How can one small protein cover exposed hydrophobic side chains and also accommodate the charged and polar groups beside them? That is the problem posed by this site on an HPr domain-containing protein from Bacteroidota, where helices and loops bring methionine, isoleucine and alanine together with arginine, histidine and serine.

Target sequence: MISKEYIITDPDGIHARPAANLIKIGRKFQSTIQIKKDKDPIELNSMIGLMTLGAKGGDSIMLTIEGEDELEAAQAIEDFFQNELSKP

Starting minibinder, 89 residues: SRAIRGFVESFSTPADAIEFLEGLLDDVQDNPENRRLNRLVEEALRLIRVRFRVLIRRVRDPREKRDAIRRYRELMRRIEETLEENRHQ

Computed backbone of the complex, before any changes:
């Protein structure tokens, strides 16, 4: 199980295109990927779920990854936050 | 809800809306008995209808515009059909 915290630096939060890309990652791996902002975590496999997370710029979110390919999934998540969401 | 509205308003291209609709179709097909999820999707569709009209005006290429409208209409129809089927379960 891999757990890592990310701060959303994009002032628009996780908007349309990054959101779609993040869900693709969530569906690509065998591992269960969960994302949490304030309360109960949600699985990163539902577009409406990610939308209801309501993540905004400055929010801290927790990613939890568990499964056979969790290292590969964690790398993909890390790359996403480094490249897709960290842009001004 | 406010979260749904903010998310939809962040769309910058018709492709953004189409990708979102593809995700919503999967959501309602995978979760036919989840009343709350189905209701949230219905709300999202109403907001996307308004936003898509704004986004499609920005498309200059007539072929690209026509293809986007066709795909949008197809997805809207399929989601609405699935939602109606889910109401009868």
């Amino acid at each position: 199980m891999i757990s890592k915290e990310y701060i959303i630096t994009d002032p628009d939060g996780i908007h349309a295109r990054p959101a779609a890309n993040l869900i693709k990652i969530g569906r690509k791996f065998q591992s269960t990927i969960q994302i949490k902002k304030d309360k109960d975590p949600i699985e990163l496999n539902s577009m409406i779920g990610l939308m209801t997370l309501g993540a905004k710029g400055g929010d801290s979110i927790m990613l939890t990854i568990e499964g056979e390919d969790e290292l590969e999934a964690a790398q993909a998540i890390e790359d996403f936050f480094q490249n897709e969401l960290s842009k001004p | 809800s406010r979260a749904i509205r903010g998310f939809v308003e962040s769309f910058s291209t018709p492709a953004d809306a189409i990708e979102f609709l593809e995700g919503l179709l999967d959501d309602v097909q995978d979760n036919p008995e989840n009343r709350r999820l189905n209701r949230l999707v219905e709300e999202a569709l109403r907001l996307i209808r308004v936003r898509f009209r704004v986004l499609i005006r920005r498309v200059r290429d007539p072929r690209e515009k026509r293809d986007a409208i066709r795909r949008y209409r197809e997805l809207m129809r399929r989601i609405e059909e699935t939602l109606e089927e889910n109401r009868h379960q």

Every structure and every change in binding described here is computed, and none is measured. Each step makes substitutions in the parent sequence, meaning the best binder so far, and is judged against it.

## Step 1: V41I+A44F

Q: In binder helix 3, V41 rests against target I48, while A44 only grazes it. Is V41I+A44F good or bad for binding?

A: Bad, by prediction, so the parent sequence stays. The variant cannot be placed reliably on the target, leaving its contacts unknown. Both substitutions add bulk, which may crowd target I48 or the binder's own core.

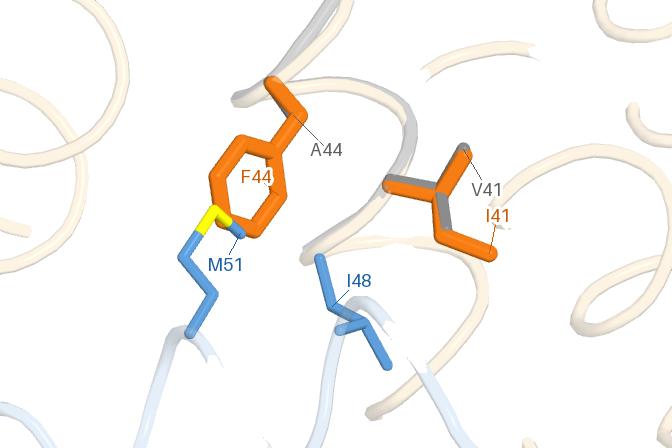
Binder V41I+A44F laid onto the parent's pose near target I48 and M51, with old side chains gray, new ones orange and target residues blue. These views use one predicted model apiece and draw its polar contacts as dashes; a bond that most other predictions lack is treated as absent in the text.

## Step 2: D27Y+L40Y

Q: Binder D27, in helix 2, forms a salt bridge with target R27 and hydrogen bonds with target S46 and the backbone of M47 and I48. Binder L40, in helix 3, touches target I48. A quick check on D27Y+L40Y: gain, loss or wash?

A: A large predicted loss, with no dependable binding geometry. The tyrosines remove a negative charge and introduce large rings, and either substitution could be responsible.

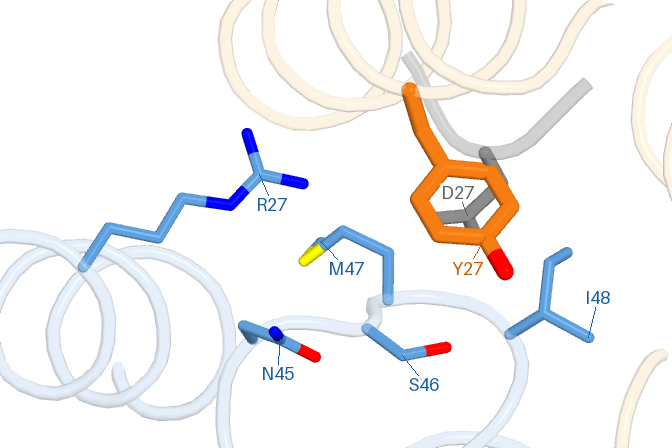
Binder D27Y beside target R27, N45, S46, M47 and I48.

## Step 3: D27T

Q: D27T alone replaces the binder carboxylate that links target R27 with the S46 to I48 stretch. Does it weaken the interaction?

A: Yes, the modelled interaction weakens sharply, and no clear pose emerges. Threonine can hydrogen bond, but its neutral hydroxyl probably cannot satisfy an arginine and backbone NH groups at once.

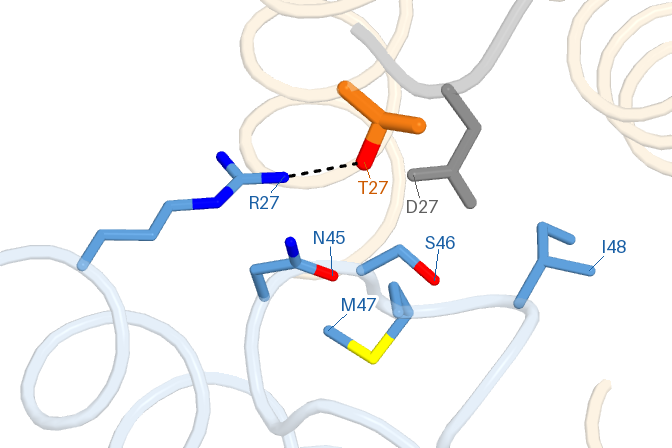
Binder D27T with target R27 and N45 through I48.

## Step 4: D27Q+L40F

Q: Suppose the parent sequence acquires D27Q+L40F, changing its salt bridge partner for target R27 and a leucine against target I48. Which way would binding move?

A: Far downward, the prediction says, and the new contacts are uncertain. Glutamine is uncharged and longer than aspartate, so it may overshoot the target backbone, although the bulkier phenylalanine could share the blame.

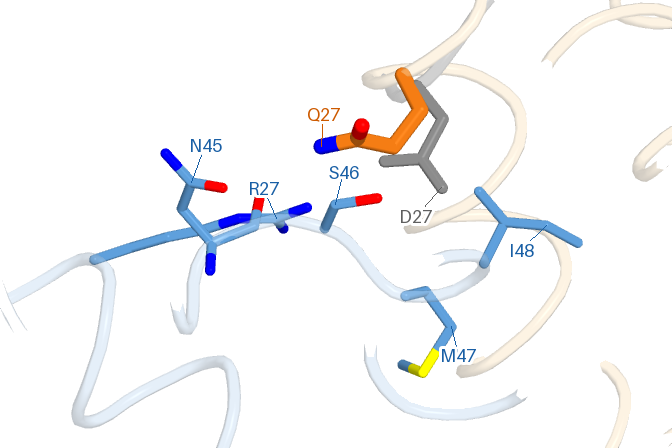
Binder D27Q laid onto the parent's pose, near target R27 and N45 through I48.

## Step 5: E19D+D27S

Q: Binder E19, in helix 2, lies against target A20 and pairs with target K24, while binder D27 pairs with target R27. Is binding worse or better with E19D+D27S?

A: Much worse, as computed, with no convincing complex. Aspartate at 19 keeps the charge but shortens the reach, and serine at 27 gives up both, so either may miss its partners.

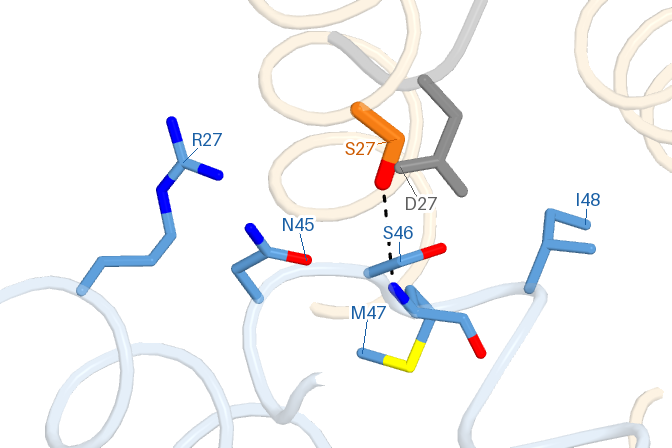
Binder D27S facing target R27 and N45 through I48.

## Step 6: D27N

Q: D27N keeps the shape of the binder aspartate that meets target R27, S46 and the adjoining backbone, but turns its carboxylate into an amide. Good or bad for binding?

A: Very bad, in the prediction, and the binder finds no trustworthy placement. With size nearly constant, the likely cause is chemical: asparagine lacks the charge and replaces an acceptor oxygen with a donor, poorly suited to facing other donors.

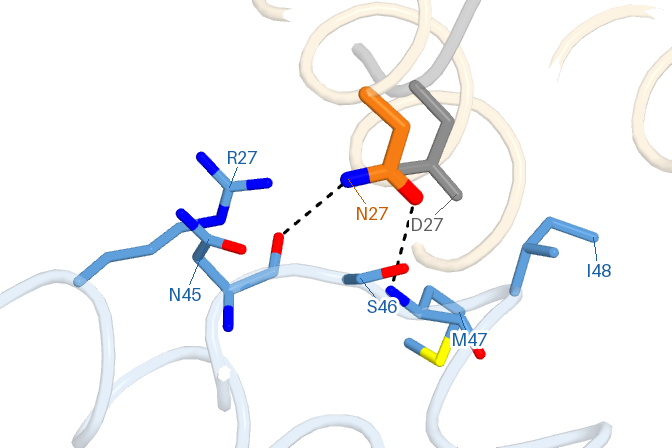
Binder D27N next to target R27 and N45 through I48.

## Step 7: G23D+L40Q

Q: Binder G23, in helix 2, just brushes target R27 and M47, and binder L40 leans on target I48. Is G23D+L40Q a gain, a loss or a wash?

A: A predicted loss, without a reliable pose to inspect. An acid near arginine sounds attractive, but both substitutions may press polar groups against hydrophobic surface, where shedding water is costly.

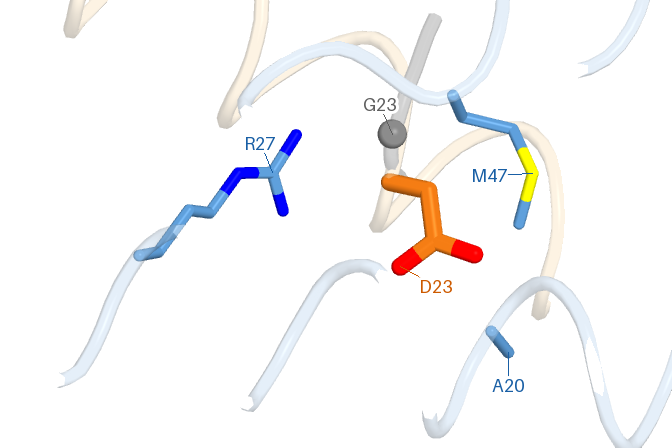
Binder G23D near target A20, R27 and M47.

## Step 8: G23I+D27V

Q: G23I+D27V puts branched hydrocarbons in place of the binder glycine skimming target M47 and the aspartate paired with target R27. Does it weaken the interaction?

A: Yes, predicted binding falls steeply, and the geometry is unresolved. Valine can form none of the aspartate's polar bonds, and isoleucine may need room that glycine does not.

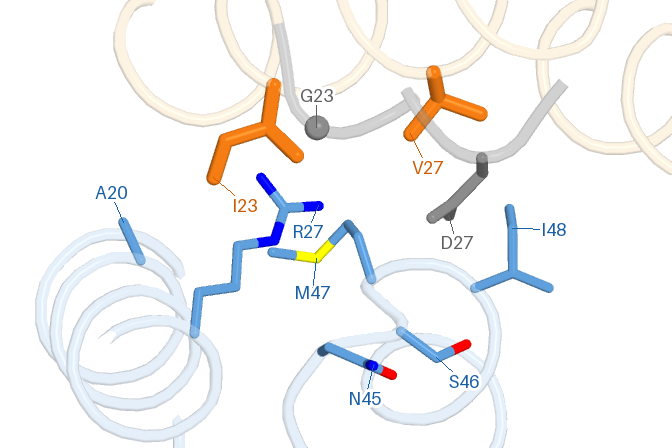
Binder G23I+D27V with target A20, R27 and N45 through I48.

## Step 9: F7V

Q: Binder F7, in helix 1, spreads its ring over target H15, A19 and M51. If the parent sequence takes on F7V, which way would binding move?

A: Probably nowhere: predicted binding is about level, and F7 stays. V7 reaches only target M51, while binder I4 shifts from target M51 to I48. That repacking may offset the missing ring.

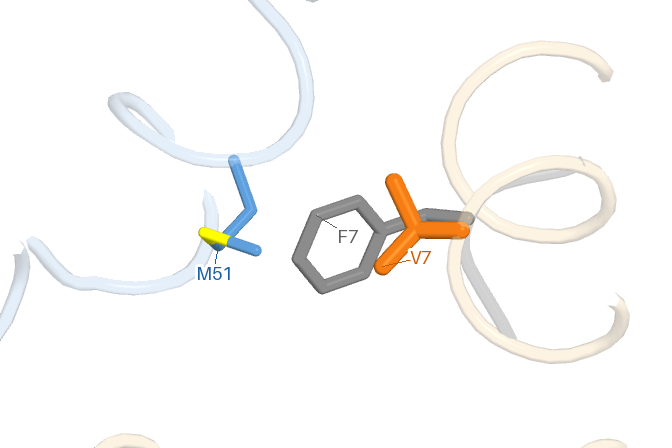
Binder F7V beside target M51, with the old binder laid onto the new pose.

## Step 10: E19L

Q: E19L puts a hydrocarbon where the binder's glutamate touches target A20 and forms a salt bridge with target K24. Is binding worse or better?

A: Better, by prediction, and E19L joins the parent sequence. L19 gives up the salt bridge and lies against target R17 and A20. An exposed ion pair often contributes little, so covering alanine and the hydrocarbon part of arginine may be worth more.

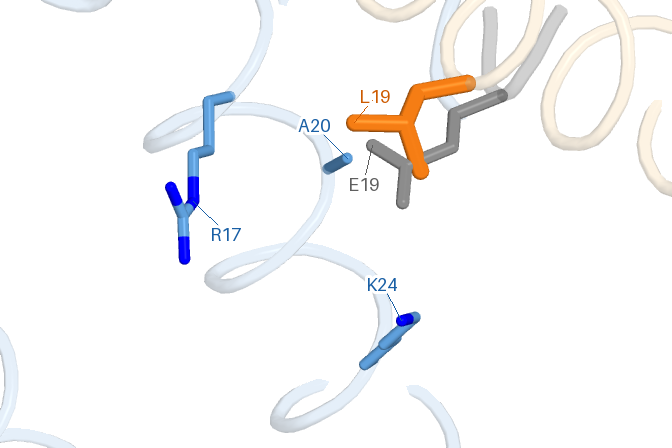
Binder E19L among target R17, A20 and K24.

## Step 11: D27L

Q: In this new parent, binder D27 still bonds to target R27, S46 and the backbone of M47 and I48. Is D27L good or bad for binding?

A: Very bad, as modelled, with no credible pose, so D27 remains. Leucine resembles aspartate in outline, but it would probably cover the target's hydrogen bond donors without giving them a partner.

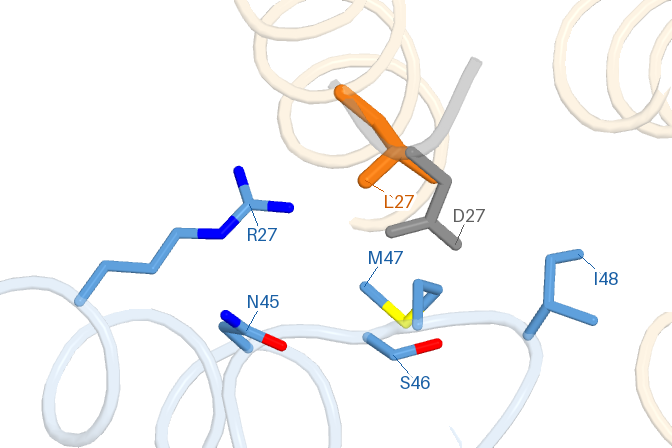
Binder D27L alongside target R27 and N45 through I48.

## Step 12: F20H+L40T

Q: Binder F20, in helix 2, sits on target M47 and M51, and binder L40 on target I48. A quick check on F20H+L40T: gain, loss or wash?

A: A predicted gain, and both substitutions carry forward. H20 keeps the methionine contacts, touches target A16 and hydrogen bonds to its backbone, while T40 still meets target I48. Binder I4 gains target T52 and binder L24 gains target M51, though binder L19 leaves target R17 and binder D30 loses a salt bridge to target R27. The smaller ring may seat better, but neither substitution is tested alone.

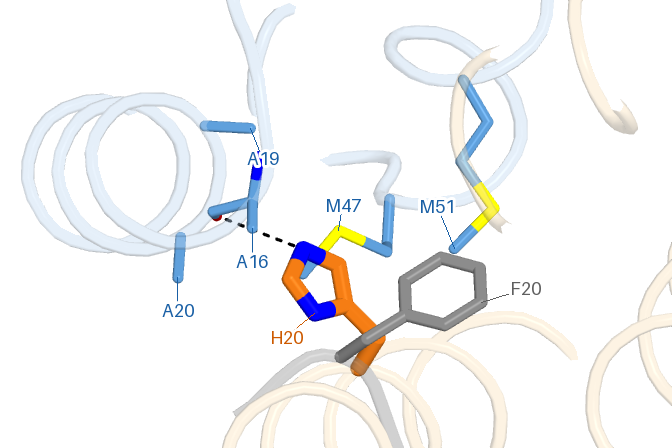
Binder F20H with target A16, A19, A20, M47 and M51.

## Step 13: H20V+T40L

Q: Binder H20 touches target A16, M47 and M51 and bonds to the A16 backbone, while binder T40 meets target I48. Does H20V+T40L weaken the interaction?

A: No, the predicted interaction tightens greatly, and this becomes the parent sequence. V20 touches the same residues without the hydrogen bond, and L40 meets target I48. Binder I4, F7 and L19 pick up target I48, A16 and R17 respectively, while binder L24 loses target M51.

With L40 restored, only F20V separates this design from that of step 10, so valine outranks phenylalanine here. A compact hydrophobic group probably lets its neighbors settle closer to the target.

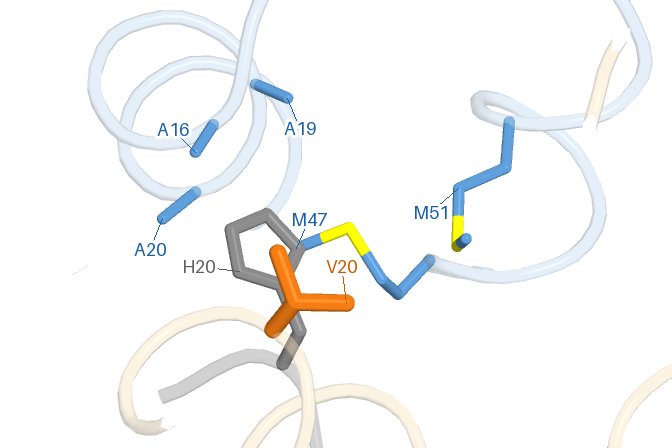
Binder H20V with target A16, A19, A20, M47 and M51.

## Step 14: D16L+V20L

Q: Binder D16, in helix 2, touches target A16, and binder V20 nestles among target A16, M47 and M51. Where would binding go with D16L+V20L?

A: Far downward, as computed, so the parent sequence stands. L16 contacts target R17 instead, and L20 keeps the methionines but loses target A16. Binder I4, L19 and D30 lose target I48, R17 and R27 respectively. The longer side chain at 20 may wedge the surfaces apart, though D16L could also contribute.

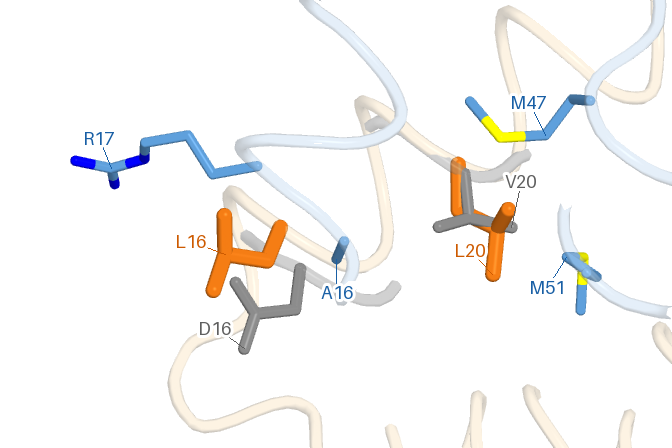
Binder D16L+V20L near target A16, R17, M47 and M51.

## Step 15: L19I+P62R

Q: Binder L19 covers target R17 and A20, whereas binder P62, in helix 4, has no lasting contact with the target. Is binding worse or better with L19I+P62R?

A: Neither: predicted binding is about the same, and the pair is not kept. I19 retains target R17 but loses A20, and R62 finds no consistent target partner. Position 19 seems to accept either hydrophobic shape.

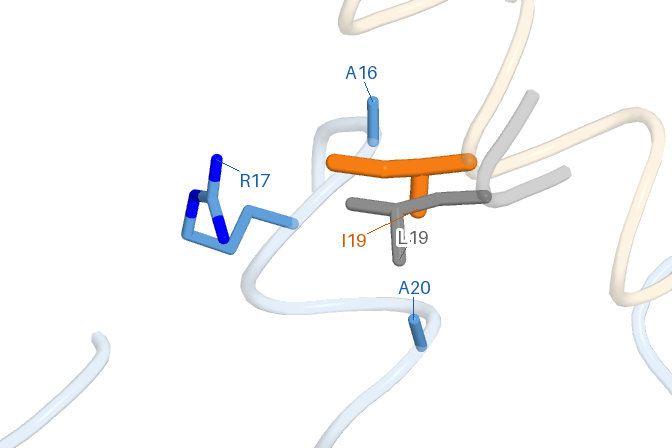
Binder L19I beside target A16, R17 and A20.

## Step 16: D16S

Q: D16S shortens and neutralizes the binder side chain resting on target A16. Good or bad for binding?

A: Neither good nor bad, by prediction, and the parent keeps D16. Serine only grazes target A16, which suggests that neither this contact nor this charge contributes much.

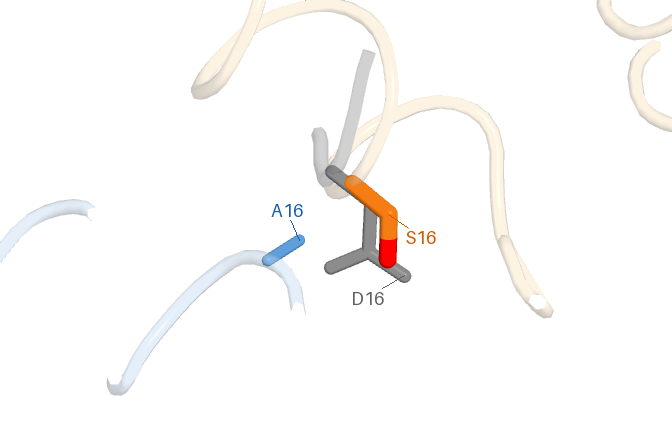
Binder D16S next to target A16.

## Step 17: I4H+D27F

Q: Binder I4, in helix 1, touches target I48, M51 and T52, while binder D27 engages target R27, S46 and the backbone of M47 and I48. Is I4H+D27F a gain, a loss or a wash?

A: A predicted loss, so neither is kept. H4 retains only target M51. F27 lies against target S46 and I48 without the salt bridge or hydrogen bonds, and binder L24 gains target M51. The new packing apparently cannot repay what the two positions give up.

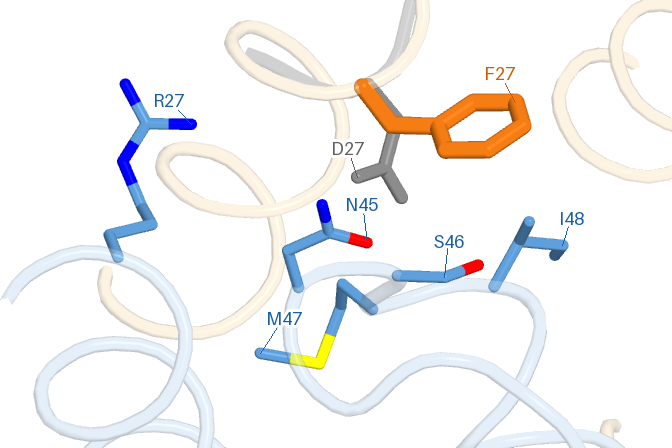
Binder D27F with target R27 and N45 through I48.

## Step 18: D26Y+L40M

Q: Binder D26, in helix 2, scarcely reaches target R27 in this parent, and binder L40 rests on target I48. Does D26Y+L40M weaken the interaction?

A: No, the modelled interaction is essentially unaffected, and the parent sequence stays. Y26 leans on target R27 and M40 keeps target I48, while binder I4 loses target M51 and binder D30 loses its salt bridge to target R27. These changes may cancel.

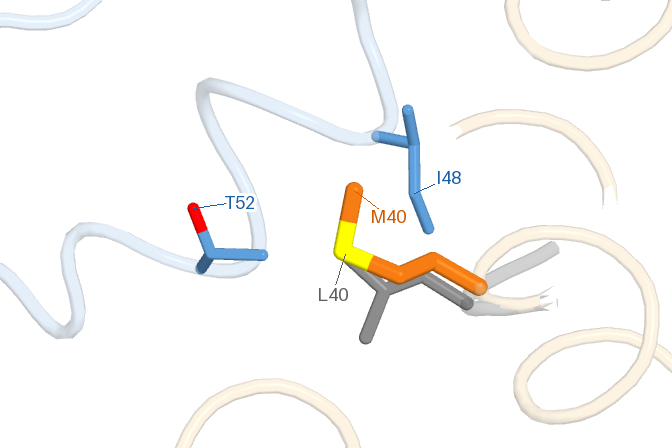
Binder L40M near target I48 and T52.

## What the predictions favor

The best design is that of step 13. It differs from the start by E19L+F20V and is predicted to bind far better, with a confidently modelled interface.

Final sequence: SRAIRGFVESFSTPADAILVLEGLLDDVQDNPENRRLNRLVEEALRLIRVRFRVLIRRVRDPREKRDAIRRYRELMRRIEETLEENRHQ

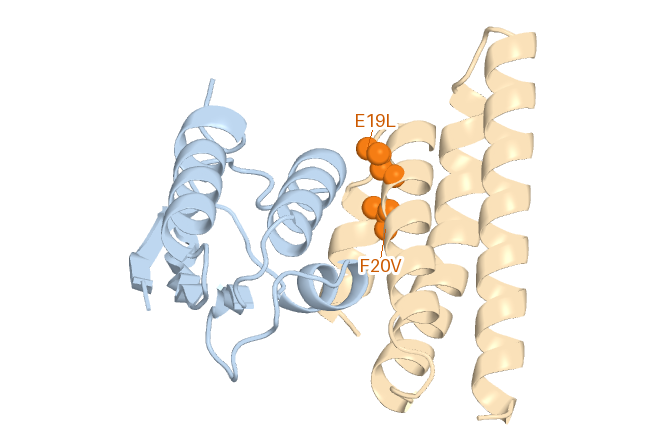
The final complex, with the target pale blue, the binder pale orange and the substituted binder side chains L19 and V20 as orange spheres.

The predictions favor a polar anchor beside closely fitted hydrophobic packing. The anchor is binder D27, whose carboxylate meets target R27 and the backbone of M47 and I48, with binder D30 also pairing with that arginine. Every variant lacking D27 ranks lower, even the one with asparagine.

For the packing, they favor compact valine at binder position 20, against target A16, M47 and M51, and an aliphatic side chain such as leucine at 19, over target R17 and A20. Hydrophobic binder residues I4, L24, L37, L40 and V41 surround target I48. There appears to be some freedom at binder positions 7, 16, 26 and 40.

Above all, the predictions argue against replacing binder D27 or enlarging V20. More tentatively, since the evidence comes from paired substitutions, they also disfavor extra bulk at binder positions 23, 41 and 44.